The binder covers a largely helical face of an endonuclease domain-containing protein from Streptomyces, where nonpolar patches lie among charged side chains and neighboring loops. The binder is a 65-residue minibinder that lays its first and third helices against this surface.

Target sequence: MTPPARTVADLIRRGPREEAVVAADSALSRRVVGGVRRPALVHPDELGTELAARRPGAPRARRWLGLTDPAAGSPAETLARLHMHDAGLHPESQPLPHTPDGRGIRPDFLFRAAGLVVEIEGHPFHGTREAHERDTRRFNALPDCPGVRRVLRFTATEVFHRPVAVIATIRATLGRLGEAGT

Starting binder: MSKKKKYREKFLYYLQKIFDLAIDIIEDPKSKNYKKFKKFVDKYLEDNGSKKGIKYFKKFLKELK

Here is the predicted structure of the unmutated complex.
Amino acid sequence: MTPPARTVADLIRRGPREEAVVAADSALSRRVVGGVRRPALVHPDELGTELAARRPGAPRARRWLGLTDPAAGSPAETLARLHMHDAGLHPESQPLPHTPDGRGIRPDFLFRAAGLVVEIEGHPFHGTREAHERDTRRFNALPDCPGVRRVLRFTATEVFHRPVAVIATIRATLGRLGEAGT
Amino acid sequence: MSKKKKYREKFLYYLQKIFDLAIDIIEDPKSKNYKKFKKFVDKYLEDNGSKKGIKYFKKFLKELK
């Protein structure tokens, strides 16, 4: 086996936490790219073995591995998840609501009780015209899903550089939806 | 600093793309995939000027072979 797991483990040990968890999610992800489900770059067991070794940063890296979610499709999604986690917010990260016509749509995050979807717009650096058009269709279809009352969309840049404002917007929106529901 | 934050953002997106290209090499180790990987790493280094990054990702590519 070609062992990229050592290189990935080195990145995780280096930190800081946010970069380590993004690297781990990216390496463990079986995300869909161009309509094709990709294999993970490394297996969780391989990372576990590499992080068991006594090296600088290994204990914290093992704790950070507990924060990973291979369902994340981008660095900004991982970072948004961590920001929400630090704020005590716990959306579903792999929901599959359906439109009335039976089409499944997988939003990035769902606060199911409130009916709030949070979407992280694809980063322009990696974006293609096809990816942008697909994101637009998903955004337009989400309000058709039963139980979805509001959709918020943030850019990757907002997640990276204005996390406090992102969280504040989510909290305020959850507050308004809770008031409206009562 | 805003420049350092933009560098971190770009680095993480480059890293994800580098991982995607590494998967391509593992699944189909043809010279075309190695060339795509090298071309992308070279672009990253031109954009960011990191000599450490060059050595690190070249070592990564050798470990995939």

All structures and changes in binding described here come from computation rather than experiment. Each round is compared with the baseline, the best design up to that point.

## Round 1

Scoring of F to V at position 19 with E to S at position 63 places predicted binding far below the baseline. Binder F19 originally nestles among target V8, L11, A23, S26, A27 and L41, while binder E63 hydrogen-bonds to target T7. Both replacements are shorter and may fall short of those partners, but the variant has no reliable pose to inspect.

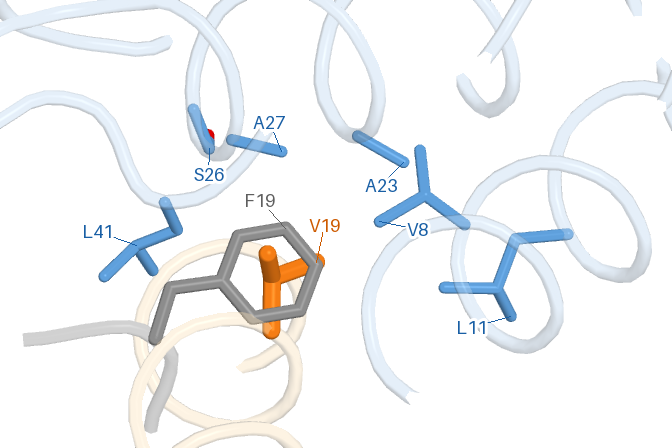
F to V at position 19 beside target V8, L11, A23, S26, A27 and L41, with the old side chain gray, the new one orange and the target blue. Only one of the repeated predictions is pictured each time, with dashes for its possible hydrogen bonds; the discussion ignores those that don't recur across predictions.

## Round 2

With L to N at position 15 and E to L at position 63, predicted affinity comes out behind the baseline. The leucine at 15 rests against target L11 and A23, which the polar asparagine only grazes. Binder L63 meets target P3 and P4 but cannot keep the hydrogen bond to T7. Either loss could matter.

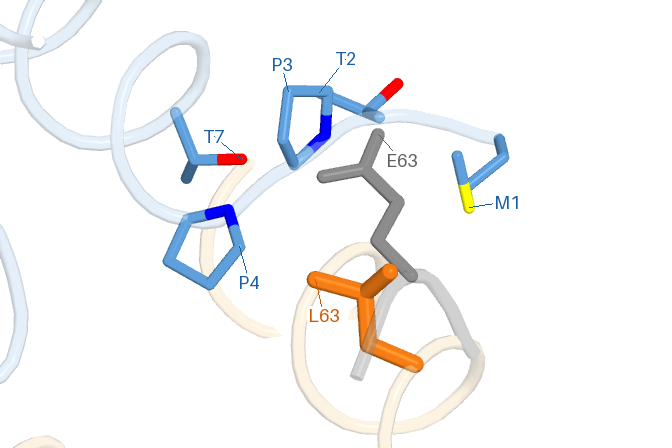
E to L at position 63, near target P3, P4 and T7.

## Round 3

F to L at position 19 renders the binder less potent in the prediction. Leucine keeps target A23, S26 and L41 but loses V8, L11 and A27. Since this edit stands alone, it suggests that the pocket needs the ring's reach as well as its nonpolar character.

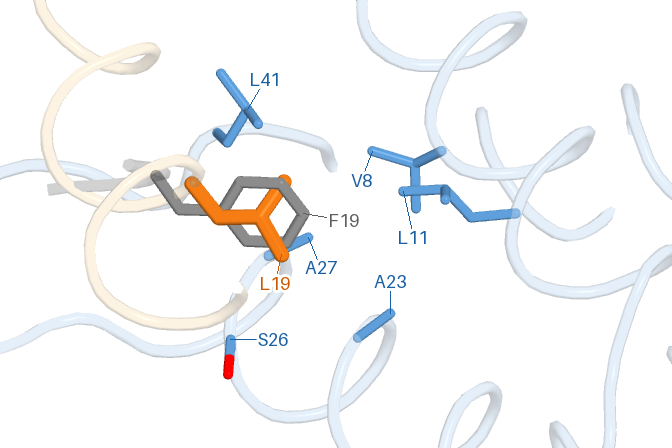
F to L at position 19, among target V8, L11, A23, S26, A27 and L41.

## Round 4

F to L at position 60 is predicted to stabilize the complex, and it enters the baseline. The ring touches target P4 and T7, whereas leucine touches only P4. New contacts form elsewhere, including binder I23 with target R38 and binder E63 with target P3, so the smaller side chain may let the helices settle better.

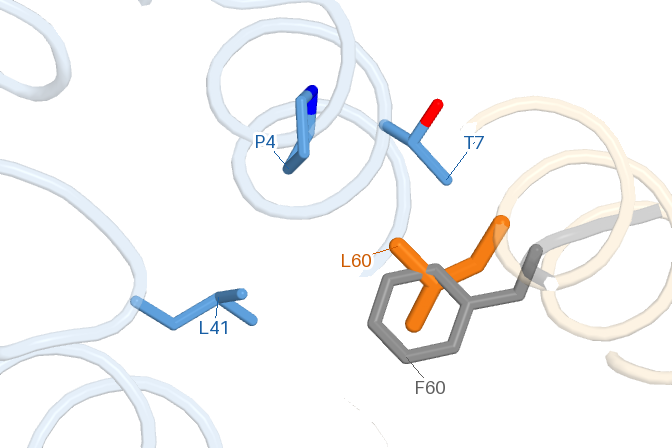
F to L at position 60, near target P4, T7 and L41.

## Round 5

Y to K at position 7 with N to G at position 48 ranks above the baseline in predicted binding, and both are carried forward. Position 7 makes no lasting target contact before or after, and loop position 48 merely loses a faint touch on target E19. The contacts do not explain the gain.

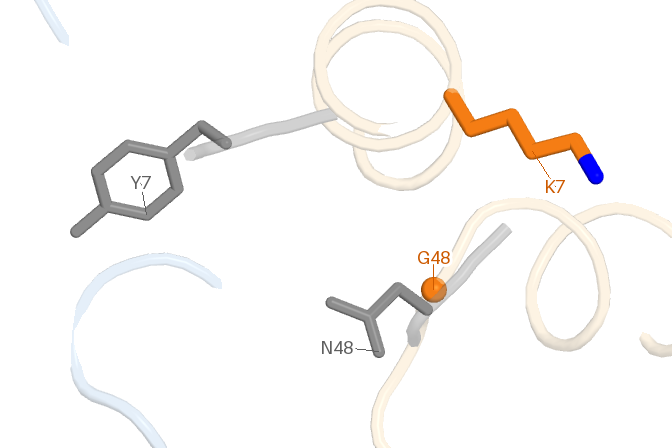
Y to K at position 7 and N to G at position 48, with the old binder laid onto the new pose and no target residue close enough to draw.

## Round 6

For L to P at position 12 with L to E at position 15, computed affinity falls far behind the baseline, and no dependable pose emerges. Binder L12 lies against target E19, V22, P75, L79 and F160, and binder L15 against target E19 and V22. Proline probably disrupts the first helix, while glutamate would bring like charges together.

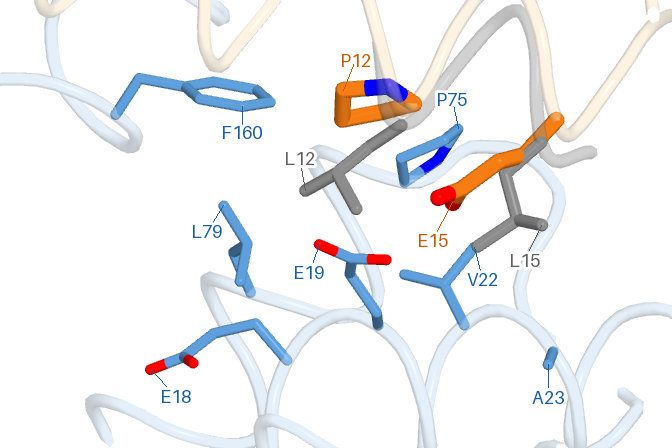
L to P at position 12 and L to E at position 15, laid onto the earlier pose near target E19, V22, P75 and F160.

## Round 7

D to W at position 20 with I to T at position 23 makes the binder less potent in the model. Tryptophan lies against target S26, R31 and G73 but forfeits aspartate's salt bridge to R31. Threonine keeps target L41 and loses R38. The added bulk apparently does not repay these losses.

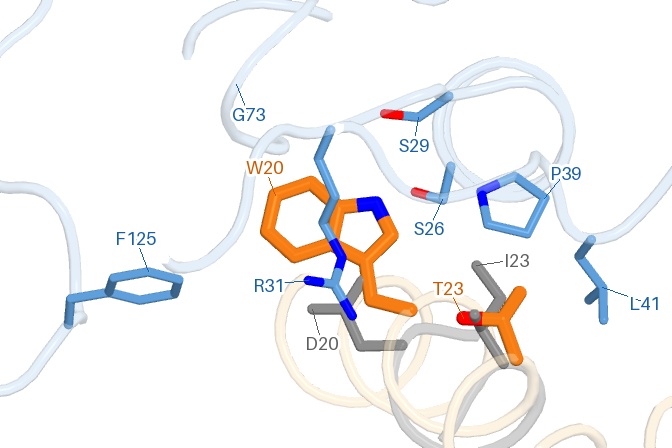
D to W at position 20 and I to T at position 23, near target S26, R31, L41 and G73.

## Round 8

L to G at position 12 with F to V at position 57 is expected to destabilize the complex severely. The pose becomes too uncertain to read. Glycine removes the side chain that sits by target V22, P75 and F160, and it favors helices poorly. Valine replaces a ring that touches target L11, so either edit may contribute.

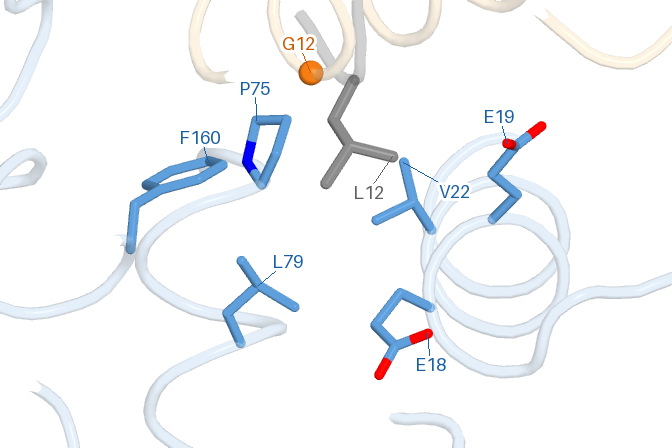
L to G at position 12, laid onto the earlier pose near target V22, P75, L79 and F160.

## Round 9

Scoring puts K to E at position 59 with L to I at position 60 below the baseline in predicted binding. Position 59 leaves target T7 for M1 and T2, hydrogen-bonding to the latter. Isoleucine loses leucine's contact with target P4, perhaps because it branches closer to the backbone. The new bonding does not appear to compensate.

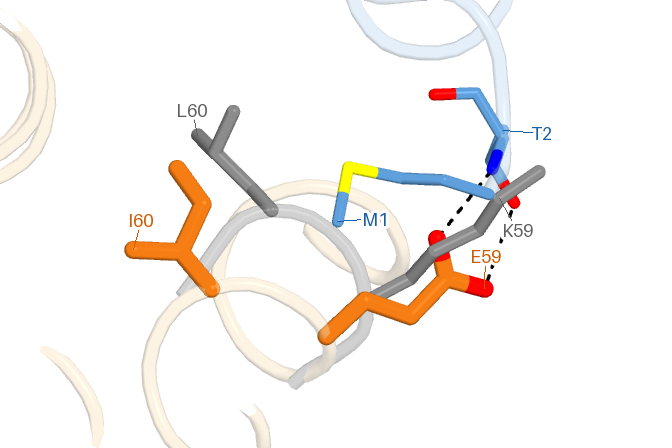
K to E at position 59 and L to I at position 60 near target M1 and T2, with the old binder laid onto the new pose.

## Round 10

The variant with E to V at position 9 and F to W at position 19 trails the baseline in predicted affinity. Valine still touches target F160 but cannot make glutamate's hydrogen bonds to T157 and H161. Tryptophan fits into the pocket and hydrogen-bonds to the backbone of target A23, so the cost may lie at position 9, though the edits are not separated.

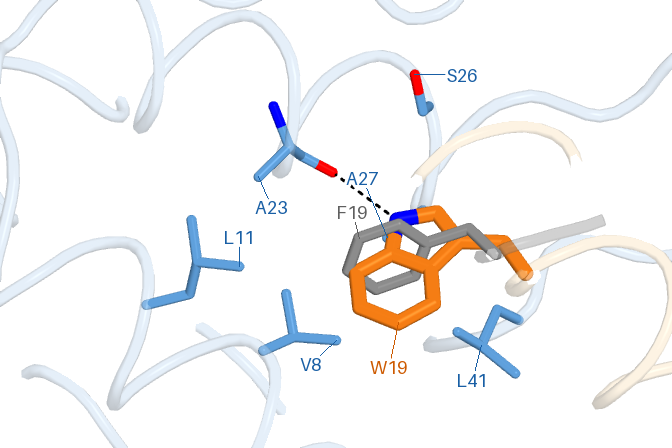
F to W at position 19, among target V8, A23, S26, A27 and L41.

## Round 11

L to F at position 12 with F to I at position 19 lowers the binder's modelled potency. Binder F12 gains target E18 and loses L79, while binder I19 retains the ring's neighbors. Binder D20 also loses a backbone hydrogen bond with target R38. With so much preserved, a subtler mismatch of shape is plausible.

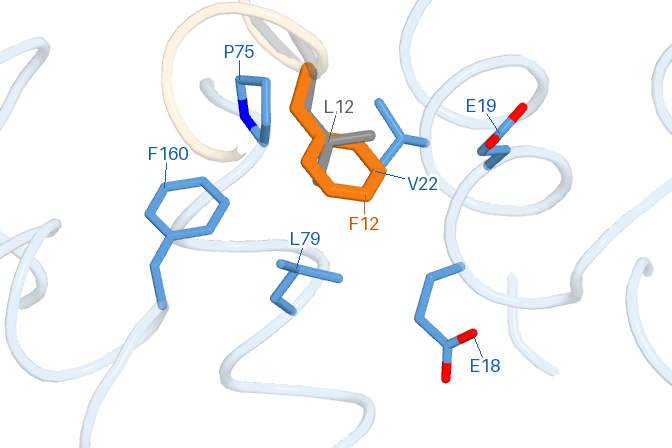
L to F at position 12, near target E18, E19, V22, P75, L79 and F160.

## Round 12

The predicted outcome of Q to K at position 16 with F to V at position 19 is a much less stable complex. Lysine lies along target S74 and P75 without glutamine's hydrogen bond to the G73 backbone, and valine fails to reach target L41. The binder's third helix also loses its hold on target P4, T7 and L11, suggesting that the disturbance spreads.

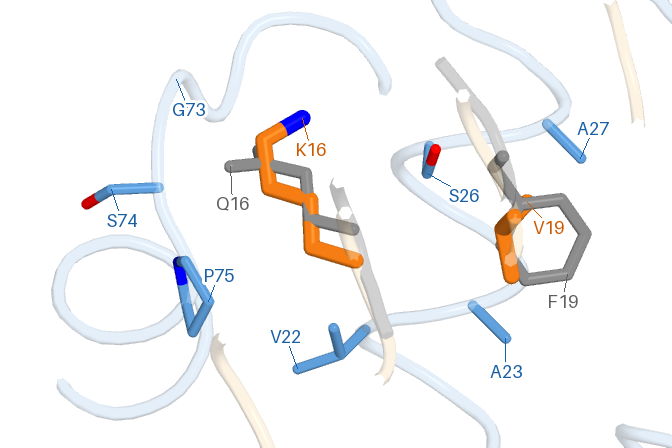
Q to K at position 16 and F to V at position 19, near target A23, S26, A27, G73, S74 and P75.

## Round 13

R to L at position 8 with F to M at position 11 ranks about level with the baseline in predicted binding, and neither is kept. Leucine firms up a marginal contact with target F160, and methionine takes over the ring's contact with target E19. Binder Y13 meanwhile loses target P75 and F160, so gains and losses may cancel.

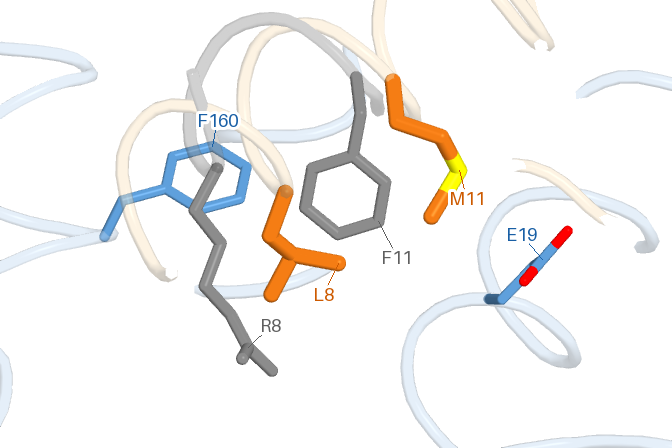
R to L at position 8 and F to M at position 11, beside target E19 and F160.

## Round 14

With L to F at position 60, computed affinity comes out behind the baseline. The restored ring touches target P3 as well as leucine's partner P4. This reversal agrees with round 4: extra contact here need not mean a better fit.

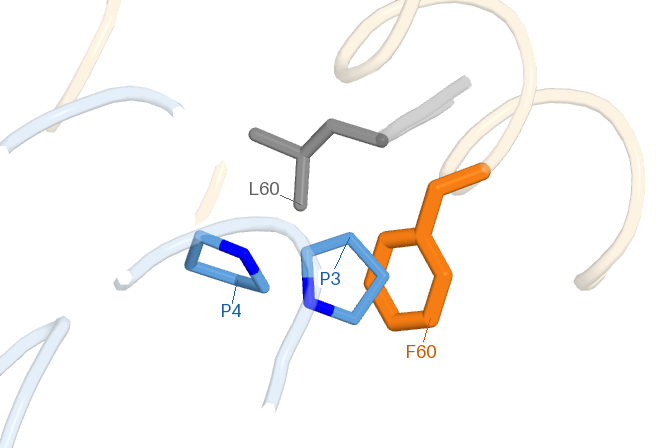
L to F at position 60 beside target P3 and P4, with the old binder laid onto the new pose.

## Round 15

F to Q at position 11 with E to A at position 63 leaves the binder less potent by prediction. Glutamine swaps the ring's packing against target E19 for a hydrogen bond. Alanine touches target P3 but gives up the bond to T7, a loss shared with round 2, although neither round isolates it.

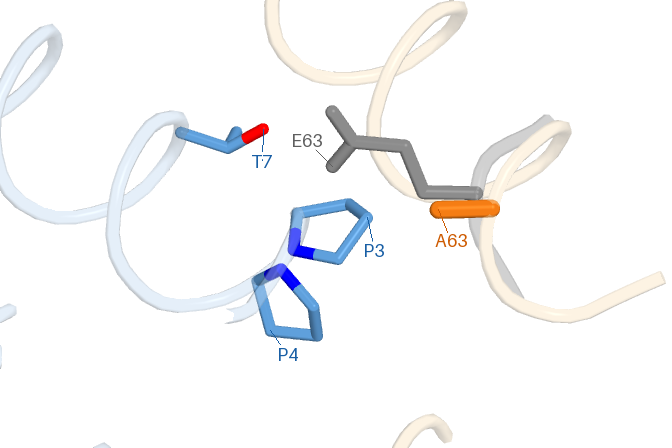
E to A at position 63, near target P3, P4 and T7.

## Round 16

L to R at position 15 strongly destabilizes the modelled complex. Arginine forms a salt bridge with target E19 but abandons leucine's contact with V22, and binder Q16 loses its bond to target G73. A compact nonpolar side chain seems to suit this site better than even a complementary charge.

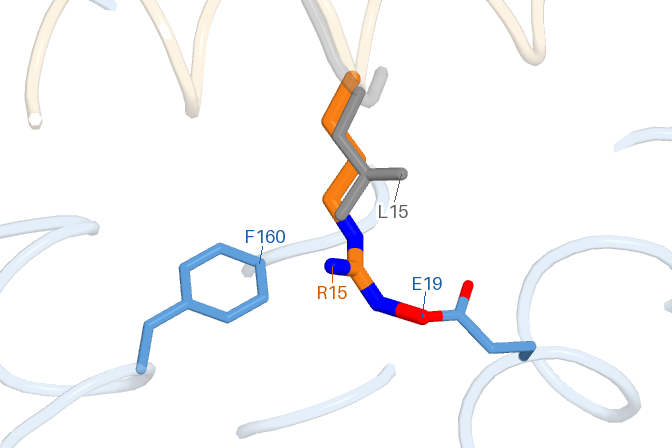
L to R at position 15 near target E19 and F160, with the old binder laid onto the new pose.

## Round 17

Scoring of E to D at position 9 with F to W at position 19 puts predicted binding far below the baseline. The shorter acid loses the hydrogen bonds to target T157 and H161, and tryptophan keeps only target A23 and S26. The pose shifts, and binder L12 and Y13 leave target P75. Charge alone seems insufficient at position 9, though tryptophan may share the responsibility.

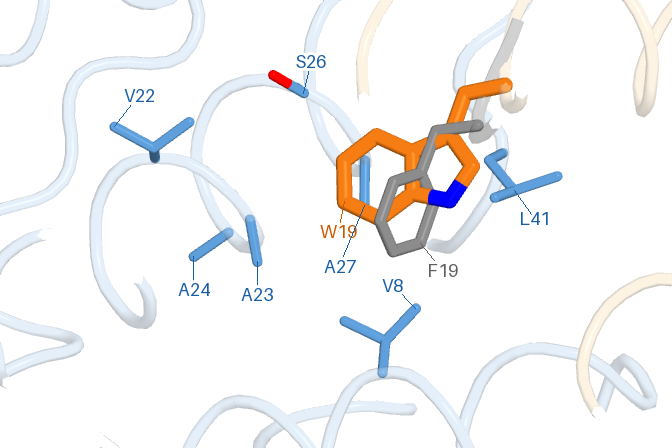
F to W at position 19, near target V8, A23, S26, A27 and L41.

## Round 18

With K to E at position 5 and E to I at position 27, predicted affinity comes out ahead of the baseline, and both edits are kept. Position 5 largely withdraws from target H161. Position 27 trades a salt bridge with target R38 for nonpolar contact with P39, and binder F40 now meets target F125. The new packing may outweigh an exposed ion pair, but neither edit is tested alone.

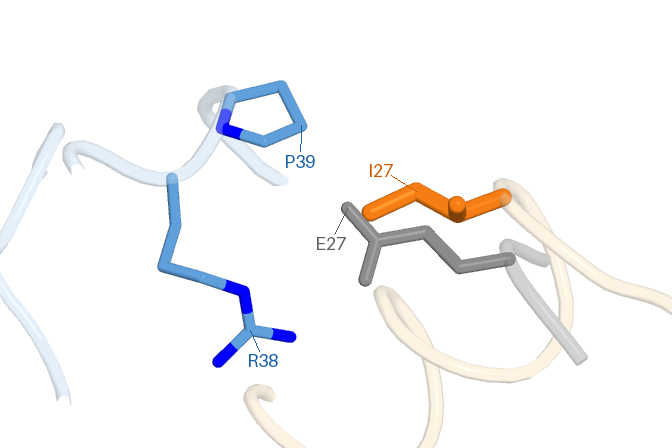
E to I at position 27, beside target R38 and P39.

## What the target asks of a binder

The best design comes from round 18, and its predicted binding is far better than that of the start, with a confidently modelled interface. It carries E5, K7, I27, G48 and L60, of which only L60 is tested in isolation.

Final binder: MSKKEKKREKFLYYLQKIFDLAIDIIIDPKSKNYKKFKKFVDKYLEDGGSKKGIKYFKKLLKELK

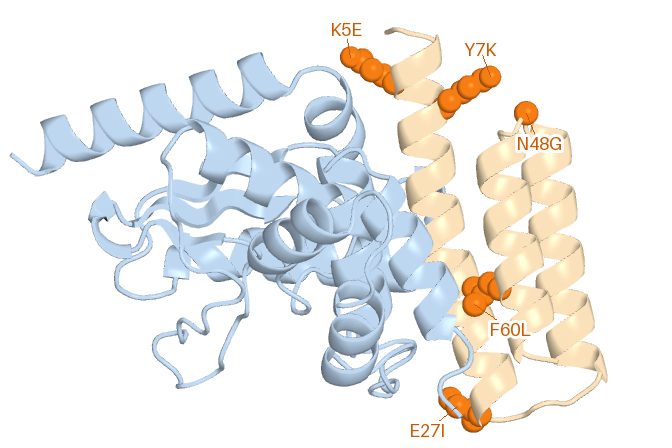
The final complex, with the target pale blue, the binder pale orange and side chains that differ from the start as orange spheres.

The predictions favor a nonpolar core on the binder's first helix: L12 against target V22, P75 and F160, L15 near target A23, and F19 in the pocket lined by target V8, A23, S26, A27 and L41. Binder I23 and I27 extend this strip to target P39. On the third helix, leucine suits position 60 better than phenylalanine does.

Around this core, the favored designs keep polar side chains with the right reach: binder E9 to target H123 and H161, Q16 to the target's G73 backbone, D20 and D24 to target R31 and R38, and E63 to target T7. This evidence is less direct, since edits at 9, 16, 20 and 63 come only in pairs and 24 is never changed.

The predictions argue against proline or glycine at 12, polar or charged residues at 15, and replacing the phenylalanine at 19. They also caution against giving up core packing for a new salt bridge.